# Fitting an antibody to an HNH endonuclease

How does a binder accommodate a surface where acids and bases lie close together, with hydrophobic side chains among them? A charge that attracts one neighbour may repel the next. This site on an HNH endonuclease from Hyphomicrobiales poses that problem to an antibody Fv.

Target: MPGTFRPKGAPSRKEQNREADDRRGSASKRGYNHRWSKARDTHLRRSPICIGCEAIGRTQAATVVDHVDPHHGDSAKFWDTSMWQSCCKWHHDSVKQQLEAMYAAGRIPLSELWLNSETAQRIATGLLG

Starting design: VH: QVQLQESGPGLVKPSETLSLTCTVSGFSIDGNLWHWVRQAPGKGLEWLGVINEFGFSEYNTPFTSRLTISVDTSKNQFSLKLSSVTAADTAVYYCARGKRDALDHWGQGTLVTVSS VL: EIVLTQSPDFQSVTPKEKVTITCRASQSIGDRLHWYQQKPDQSPKLLIKHATTLQSGIPSRFSGSGSGTDFTLTINSLEAEDAATYYCQQSETGLLTFGQGTKLEIK

Computed backbone of the complex, before any changes:
Amino acid sequence: MPGTFRPKGAPSRKEQNREADDRRGSASKRGYNHRWSKARDTHLRRSPICIGCEAIGRTQAATVVDHVDPHHGDSAKFWDTSMWQSCCKWHHDSVKQQLEAMYAAGRIPLSELWLNSETAQRIATGLLG
Amino acid sequence: QVQLQESGPGLVKPSETLSLTCTVSGFSIDGNLWHWVRQAPGKGLEWLGVINEFGFSEYNTPFTSRLTISVDTSKNQFSLKLSSVTAADTAVYYCARGKRDALDHWGQGTLVTVSS
Amino acid sequence: EIVLTQSPDFQSVTPKEKVTITCRASQSIGDRLHWYQQKPDQSPKLLIKHATTLQSGIPSRFSGSGSGTDFTLTINSLEAEDAATYYCQQSETGLLTFGQGTKLEIK
Repeated sequence: MPGTFRPKGAPSRKEQNREADDRRGSASKRGYNHRWSKARDTHLRRSPICIGCEAIGRTQAATVVDHVDPHHGDSAKFWDTSMWQSCCKWHHDSVKQQLEAMYAAGRIPLSELWLNSETAQRIATGLLG
Repeated sequence: QVQLQESGPGLVKPSETLSLTCTVSGFSIDGNLWHWVRQAPGKGLEWLGVINEFGFSEYNTPFTSRLTISVDTSKNQFSLKLSSVTAADTAVYYCARGKRDALDHWGQGTLVTVSS
Repeated sequence: EIVLTQSPDFQSVTPKEKVTITCRASQSIGDRLHWYQQKPDQSPKLLIKHATTLQSGIPSRFSGSGSGTDFTLTINSLEAEDAATYYCQQSETGLLTFGQGTKLEIK
């Protein structure tokens, strides 16, 4: 997850300015990515099993920390760890995507965006059948 | 049972720094958002800012130049520093726990008076 | 900044009456509105979260309704102990704001 910074060859003044800007942006992105990576790993260590799978009687390692609340770039919502959930990639890409679409359409409340919710379980079992 | 307790000097001179600490007991700082809110005498509630255990913080716009919120997870505490205070900063200061958008636990509040 | 405007600012009410307090947001906030009660010389206490969900331990005479921009707190049969100032608060953004407050006094 850390950003990659790659110096260009012996550059002109304009290229040197771009590379300096890239380094500054990359350093900031590396700082953000390090904090997120540490927090993500901490959450996965504390909650290592996909909560969606667990709710339907399966055991799968969680590899994703999903934000229950669609935060749309809001930093405070992104960092509200009480709204983080551990899940496998399948639950994240398949079940959560449907839940978010339903939520955006006003069909379900925020509380149903949890992957162990009744709605989430119904979607998961329907997809697997 | 979660309890929050504000502590710090009740009297601060103008132009100095107001400094408060919130001690959290019965619950870990981890997994929550921690807020400071103040209330001037006879006035409404004013949100100041928020912090968590991972170094995220955010401040209300009028305070971004004067306010610092910090956390010490080893002591289960978070703190507020407000620099360059004036009489307008006289208020009761509350710390509060934020969980799933709501402030569900509040400290009892501490009055800080800014006066010479 | 999302501005919350409460109505009324002050109301003197008789026990047993139904009381309504409104909160209007300057833009849609979905259901991201919460209600607090603050009795004299006490900290605020969470009553209702996400517009309609009653917080544990809060008497059932309190209820909340609304979504989008218009929200209402209702006390169905006012008790003397409900004399307090009530605040709404939005969490649609991480920059939280409160309404200006509604003070209820008992006649």

Structures and outcomes alike are computed, with no assay behind them. Numbering is sequential along each chain, rather than by an antibody scheme. Each trial mutates the template, the best design so far, and is compared with it.

Initially, heavy-chain Phe54 and Phe56 rest against target Trp79, while heavy-chain Asp30 and Glu53 pair with target Arg46. The light chain meets target Asp69, Asp74, Lys77, Tyr103 and Leu110.

## Heavy-chain G55R

How does G55R affect binding?

Prediction: Neutral; binding is about unchanged. Glycine and arginine at this CDR-H2 position both only graze target Arg35. Heavy-chain Phe54 gains contact with target Trp84, but the template stays.

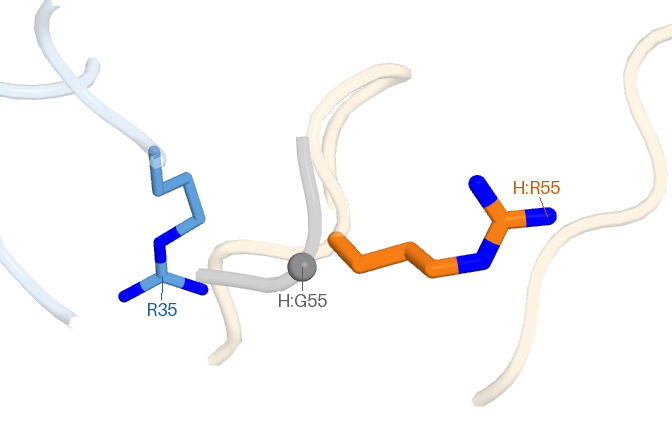
Heavy-chain G55R beside target Arg35, with the old side chain gray, the new one orange and the target blue. In every panel, a dashed line is a polar contact in that particular model; some don't hold up in repeat predictions, and the text doesn't count them.

## Heavy-chain L33H and light-chain R32I

Before ordering this pair, should we expect it to hurt binding?

Prediction: Yes, severely. In the template, heavy-chain Leu33 lies against target Asp80. Light-chain Arg32 makes a salt bridge to target Asp69 and a hydrogen bond to target Tyr103, which isoleucine cannot reproduce. The variant has no reliable pose, and neither mutation can be blamed alone.

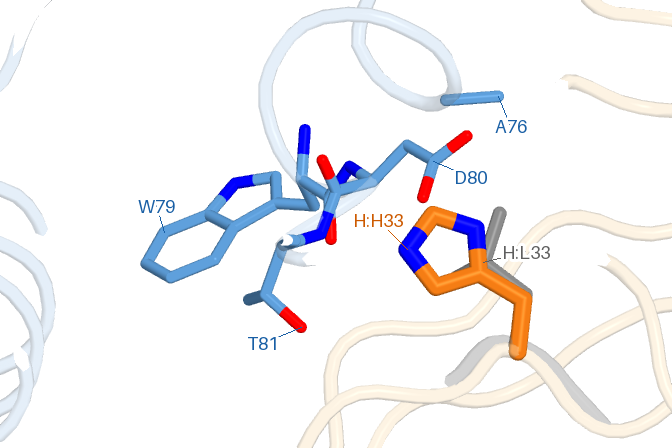
Heavy-chain L33H laid onto the template's pose, near target Trp79, Asp80 and Thr81.

## Light-chain D31E

Does D31E bind less well than the template?

Prediction: No, it binds better. Aspartate at this CDR-L1 position makes no consistent contact. Glutamate touches target Leu110 and hydrogen-bonds to its backbone, probably thanks to its longer reach. The backbone of heavy-chain Asn32 also gains a hydrogen bond to target Thr81. D31E is carried forward.

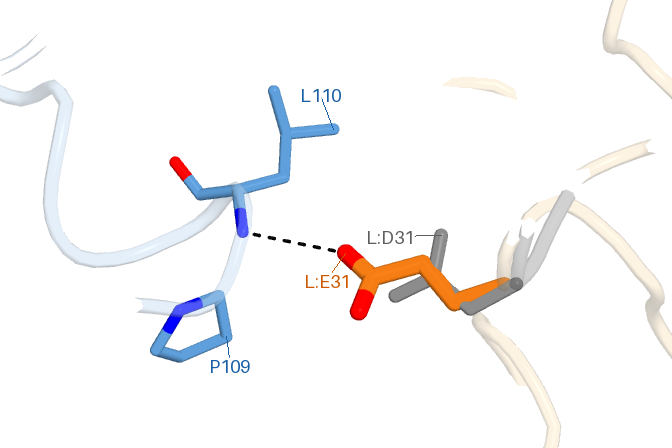
Light-chain D31E with target Pro109 and Leu110.

## Light-chain R32Y

Is R32Y a gain, a loss or neutral for binding?

Prediction: A large loss. No dependable pose emerges. Tyrosine cannot replace this CDR-L1 arginine's salt bridge to target Asp69, suggesting that arginine's contacts outweigh any repulsion from nearby target Lys77.

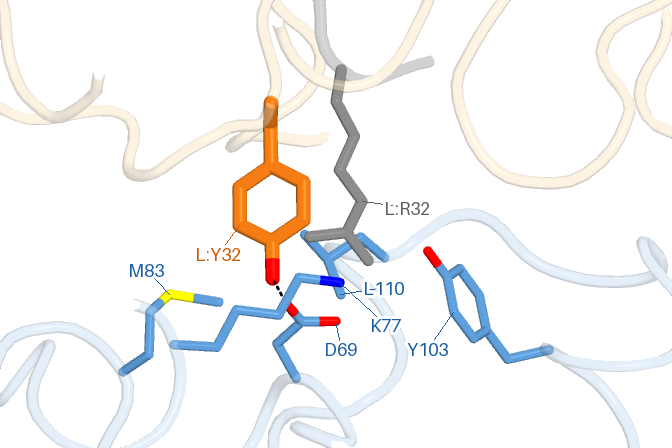
Light-chain R32Y among target Asp69, Lys77, Tyr103 and Leu110.

## Light-chain H50M

If built, would H50M beat the template?

Prediction: Probably not; they would be about even. Histidine in CDR-L2 rests on target Leu110, which methionine only brushes, and heavy-chain Arg100 loses packing against target Ser82. Neither contact seems decisive, and histidine stays.

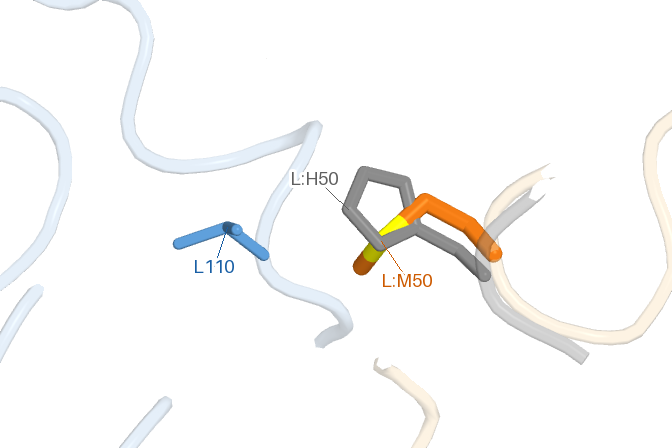
Light-chain H50M beside target Leu110.

## Heavy-chain K99Y and D101G

What do these CDR-H3 mutations do to binding?

Prediction: Favourable; binding improves. Tyrosine settles against target Ser82, which lysine hardly reaches. Glycine removes a negative charge near target Asp69 and Asp80. Heavy-chain Arg100 gains a hydrogen bond to the target Ser82 backbone, while heavy-chain Phe54 loses packing against target Arg35. This trial alone cannot divide the credit, and both mutations enter the template.

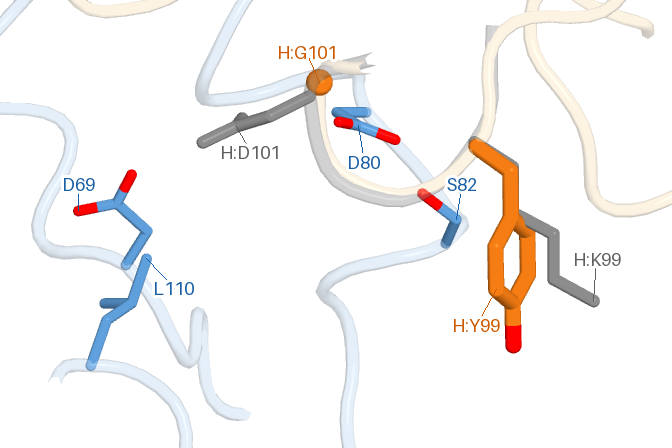
Heavy-chain K99Y and D101G with target Asp69, Asp80, Ser82 and Leu110.

## Heavy-chain G31N and light-chain R32K

Would this pair harm binding?

Prediction: Yes, greatly. The variant cannot be placed confidently. In the template, the heavy-chain Gly31 backbone hydrogen-bonds to target Thr81. Lysine keeps the charge of light-chain Arg32 but may lack the geometry to engage both target Asp69 and Tyr103. Either mutation could be responsible.

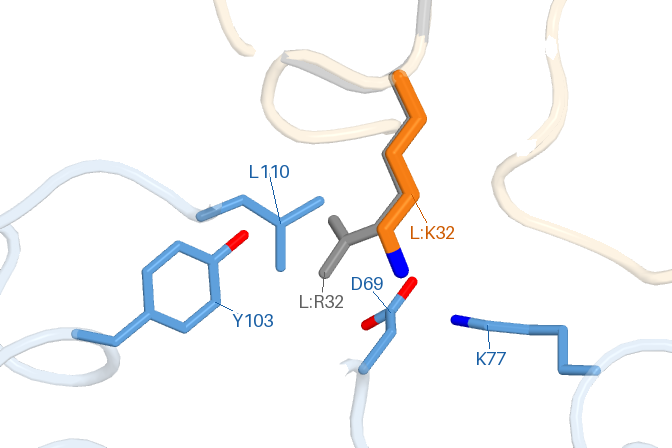
Light-chain R32K laid onto the template's pose, near target Asp69, Lys77 and Tyr103.

## Heavy-chain G101D

Does G101D bind more weakly than the template?

Prediction: No, more strongly. Glycine scarcely meets target Asp80. The restored aspartate forms a salt bridge with target Lys77, despite the neighbouring acids, and the light-chain Ser91 backbone gains a hydrogen bond to that lysine. Heavy-chain Gly31 and Arg100 give up contacts with target Thr81 and Ser82, respectively.

Aspartate is kept. The template now differs from the D31E variant only by K99Y, so tyrosine accounts for the advance over it.

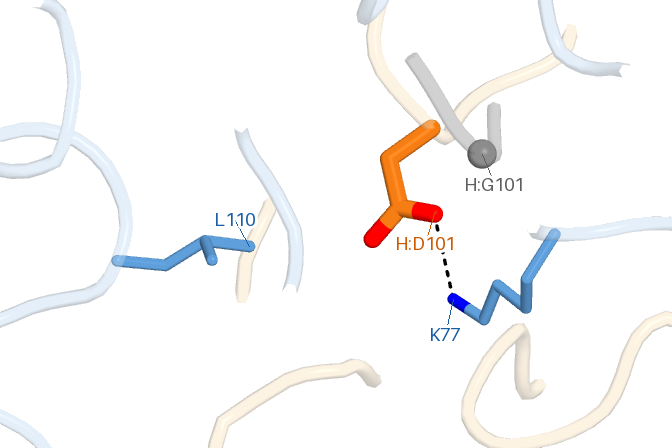
Heavy-chain G101D with target Lys77 and Leu110.

## Heavy-chain L33S

Which label fits L33S: gain, loss or neutral?

Prediction: Gain. Serine in CDR-H1 surrenders most of leucine's contact with target Asp80. However, heavy-chain Glu53 now touches and hydrogen-bonds to target Thr81, and heavy-chain Glu58 meets target Ala76. The smaller residue may let CDR-H2 settle closer. L33S joins the template, although heavy-chain Asn32 loses its hydrogen bond and heavy-chain Asp101 its salt bridge.

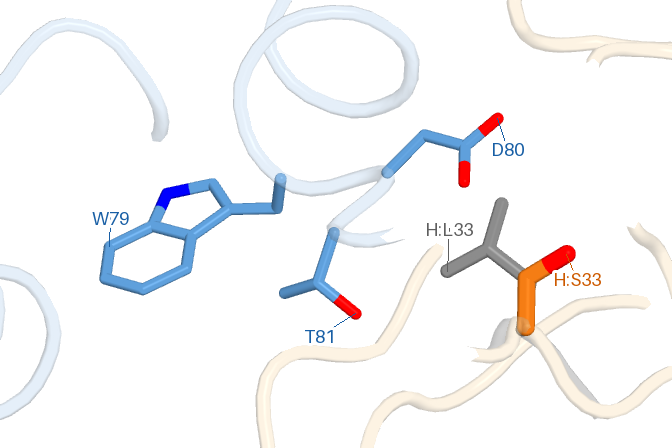
Heavy-chain L33S with target Trp79, Asp80 and Thr81.

## Heavy-chain S33H and N52V

Would this double mutant outperform the template?

Prediction: Probably not; it would fall far short. Its pose is uncertain. Valine cannot make the side-chain hydrogen bond from heavy-chain Asn52 to the target Trp79 backbone, and histidine may crowd target Asp80. Both variants carrying this histidine fare badly, but neither isolates it.

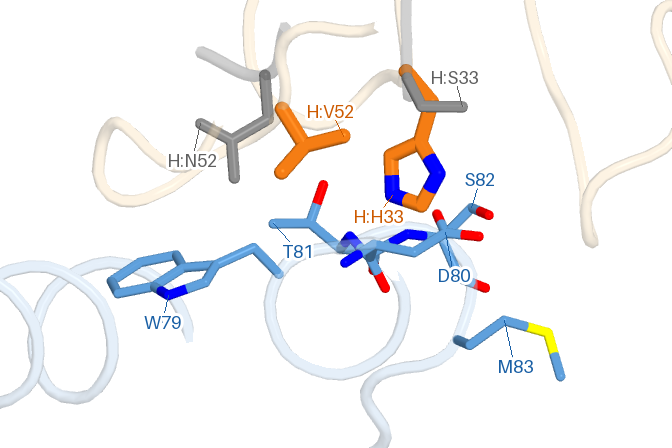
Heavy-chain S33H and N52V laid onto the template's pose, near target Trp79, Asp80 and Thr81.

## Light-chain S91I

What is the effect of S91I on binding?

Prediction: Strongly unfavourable. This CDR-L3 serine hydrogen-bonds to target Lys77 through its backbone. Isoleucine retains those atoms, so its branched bulk may instead disturb the loop, though no trustworthy pose confirms this.

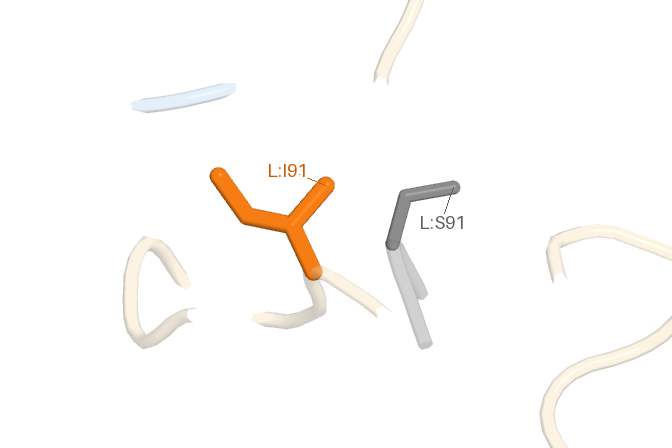
Light-chain S91I, with no target residue near enough to draw.

## Heavy-chain F54L

Before F54L goes on an order, is it expected to hurt binding?

Prediction: Yes, binding suffers. Leucine in CDR-H2 keeps contact with target Ala39, Trp79 and Thr81 but misses Thr42 and Trp84, suggesting that the ring fills this patch better. Heavy-chain Glu53 loses its salt bridge to target Arg46, and both it and heavy-chain Glu58 lose packing. A backbone hydrogen bond to target Arg35 and a restored salt bridge between heavy-chain Asp101 and target Lys77 do not compensate.

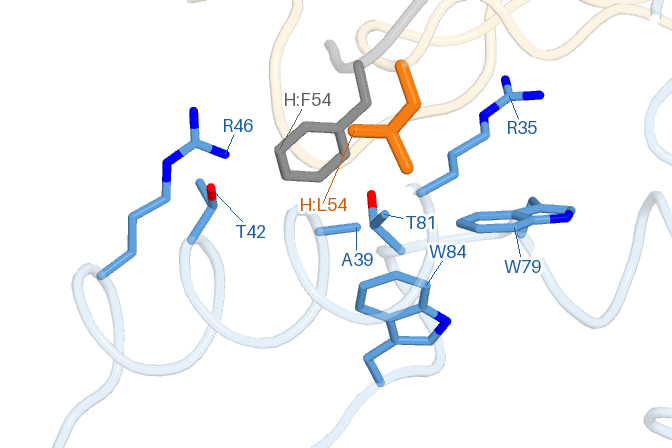
Heavy-chain F54L among target Ala39, Thr42, Trp79, Thr81 and Trp84.

## Heavy-chain G31S

Does G31S bind less well than the template?

Prediction: No, about as well. Both residues skim target Thr81 and Ser82, and serine also brushes target Arg46. Heavy-chain Asn32 regains its hydrogen bond and heavy-chain Glu53 leans on that arginine, without clear benefit. Glycine stays.

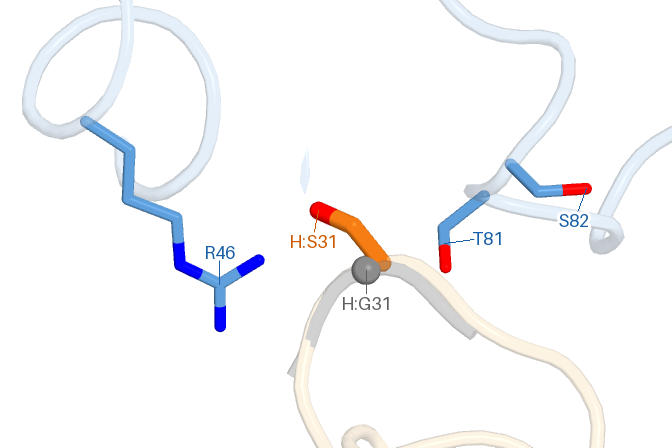
Heavy-chain G31S with target Arg46, Thr81 and Ser82.

## Heavy-chain F56M

Does F56M count as gain, loss or neutral?

Prediction: Neutral. Methionine covers target Arg35 and Trp79 as phenylalanine does, so a ring seems optional here. Heavy-chain Glu58 adds a hydrogen bond to target Ser75, but the template is unchanged.

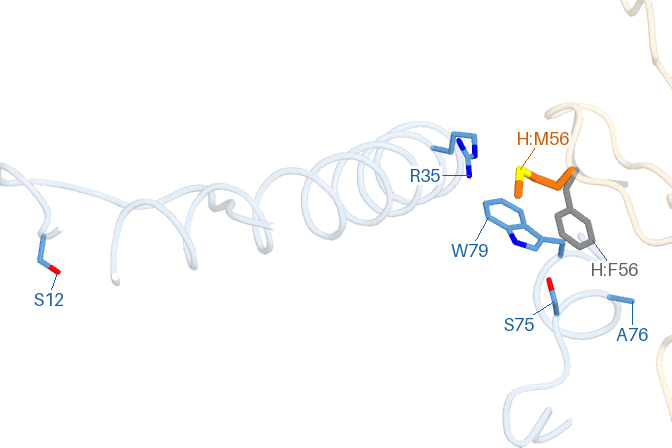
Heavy-chain F56M with target Arg35, Ser75, Ala76 and Trp79.

## Heavy-chain G98R and light-chain G94N

If made, would this variant bind better than the template?

Prediction: Probably not; it would trail badly. No convincing pose results. Heavy-chain Gly98 lightly touches target Ser82 in the template, while the light-chain Gly94 backbone hydrogen-bonds to target Asp74. Either new side chain might crowd or reshape its loop.

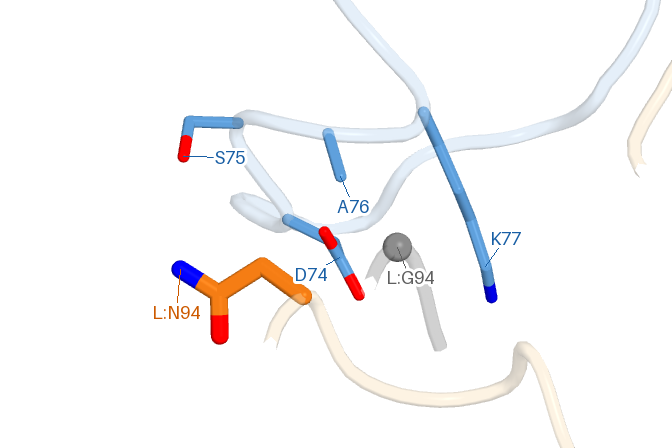
Light-chain G94N with target Asp74, Ser75, Ala76 and Lys77.

## Light-chain T93D and G94K

How does binding respond to this CDR-L3 pair?

Prediction: Very unfavourably. The pose is again unresolved. The template's threonine only grazes target Asp74 and Lys77. Aspartate might repel the former, or losing glycine might disrupt the backbone hydrogen bond to it; the two effects cannot be separated.

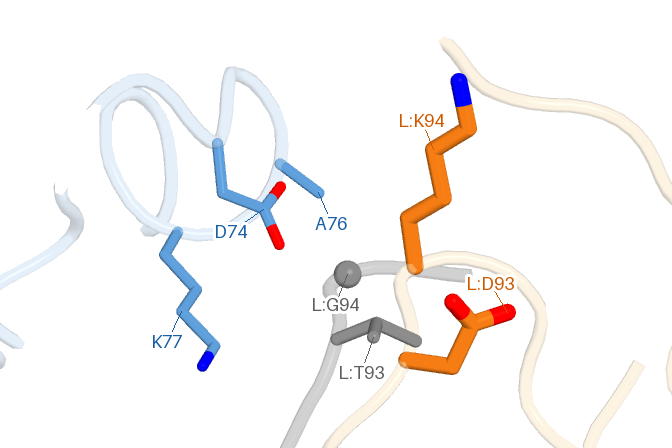
Light-chain T93D and G94K with target Asp74, Ala76 and Lys77.

## What this target wants

The best design carries heavy-chain L33S and K99Y with light-chain D31E. It is predicted to bind far better than the start, with a confidently modelled interface.

Final design: VH: QVQLQESGPGLVKPSETLSLTCTVSGFSIDGNSWHWVRQAPGKGLEWLGVINEFGFSEYNTPFTSRLTISVDTSKNQFSLKLSSVTAADTAVYYCARGYRDALDHWGQGTLVTVSS VL: EIVLTQSPDFQSVTPKEKVTITCRASQSIGERLHWYQQKPDQSPKLLIKHATTLQSGIPSRFSGSGSGTDFTLTINSLEAEDAATYYCQQSETGLLTFGQGTKLEIK

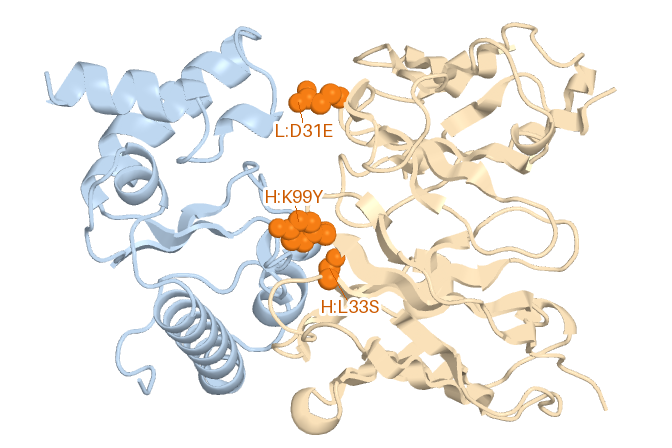
The final complex, with the target pale blue, the binder pale orange and side chains differing from the start as orange spheres.

On the heavy chain, the predictions favour aromatic Phe54 against target Trp79 and Trp84, small Ser33, and Tyr99 against target Ser82. Position 56 accepts phenylalanine or methionine, and Asp101 beats glycine despite nearby acids. Heavy-chain Asp30 and Glu53 pair with target Arg46, and heavy-chain Asn52 bonds to the target backbone, though none is tested alone.

On the light chain, they favour Glu31 reaching target Leu110, Arg32 linking target Asp69 and Tyr103, and compact Ser91 and Gly94 offering their backbones to target Lys77 and Asp74.

They argue against heavy-chain F54L and light-chain R32Y and S91I. Histidine at heavy-chain 33 and replacements of light-chain Gly94 also look risky, although that evidence comes only from paired mutations.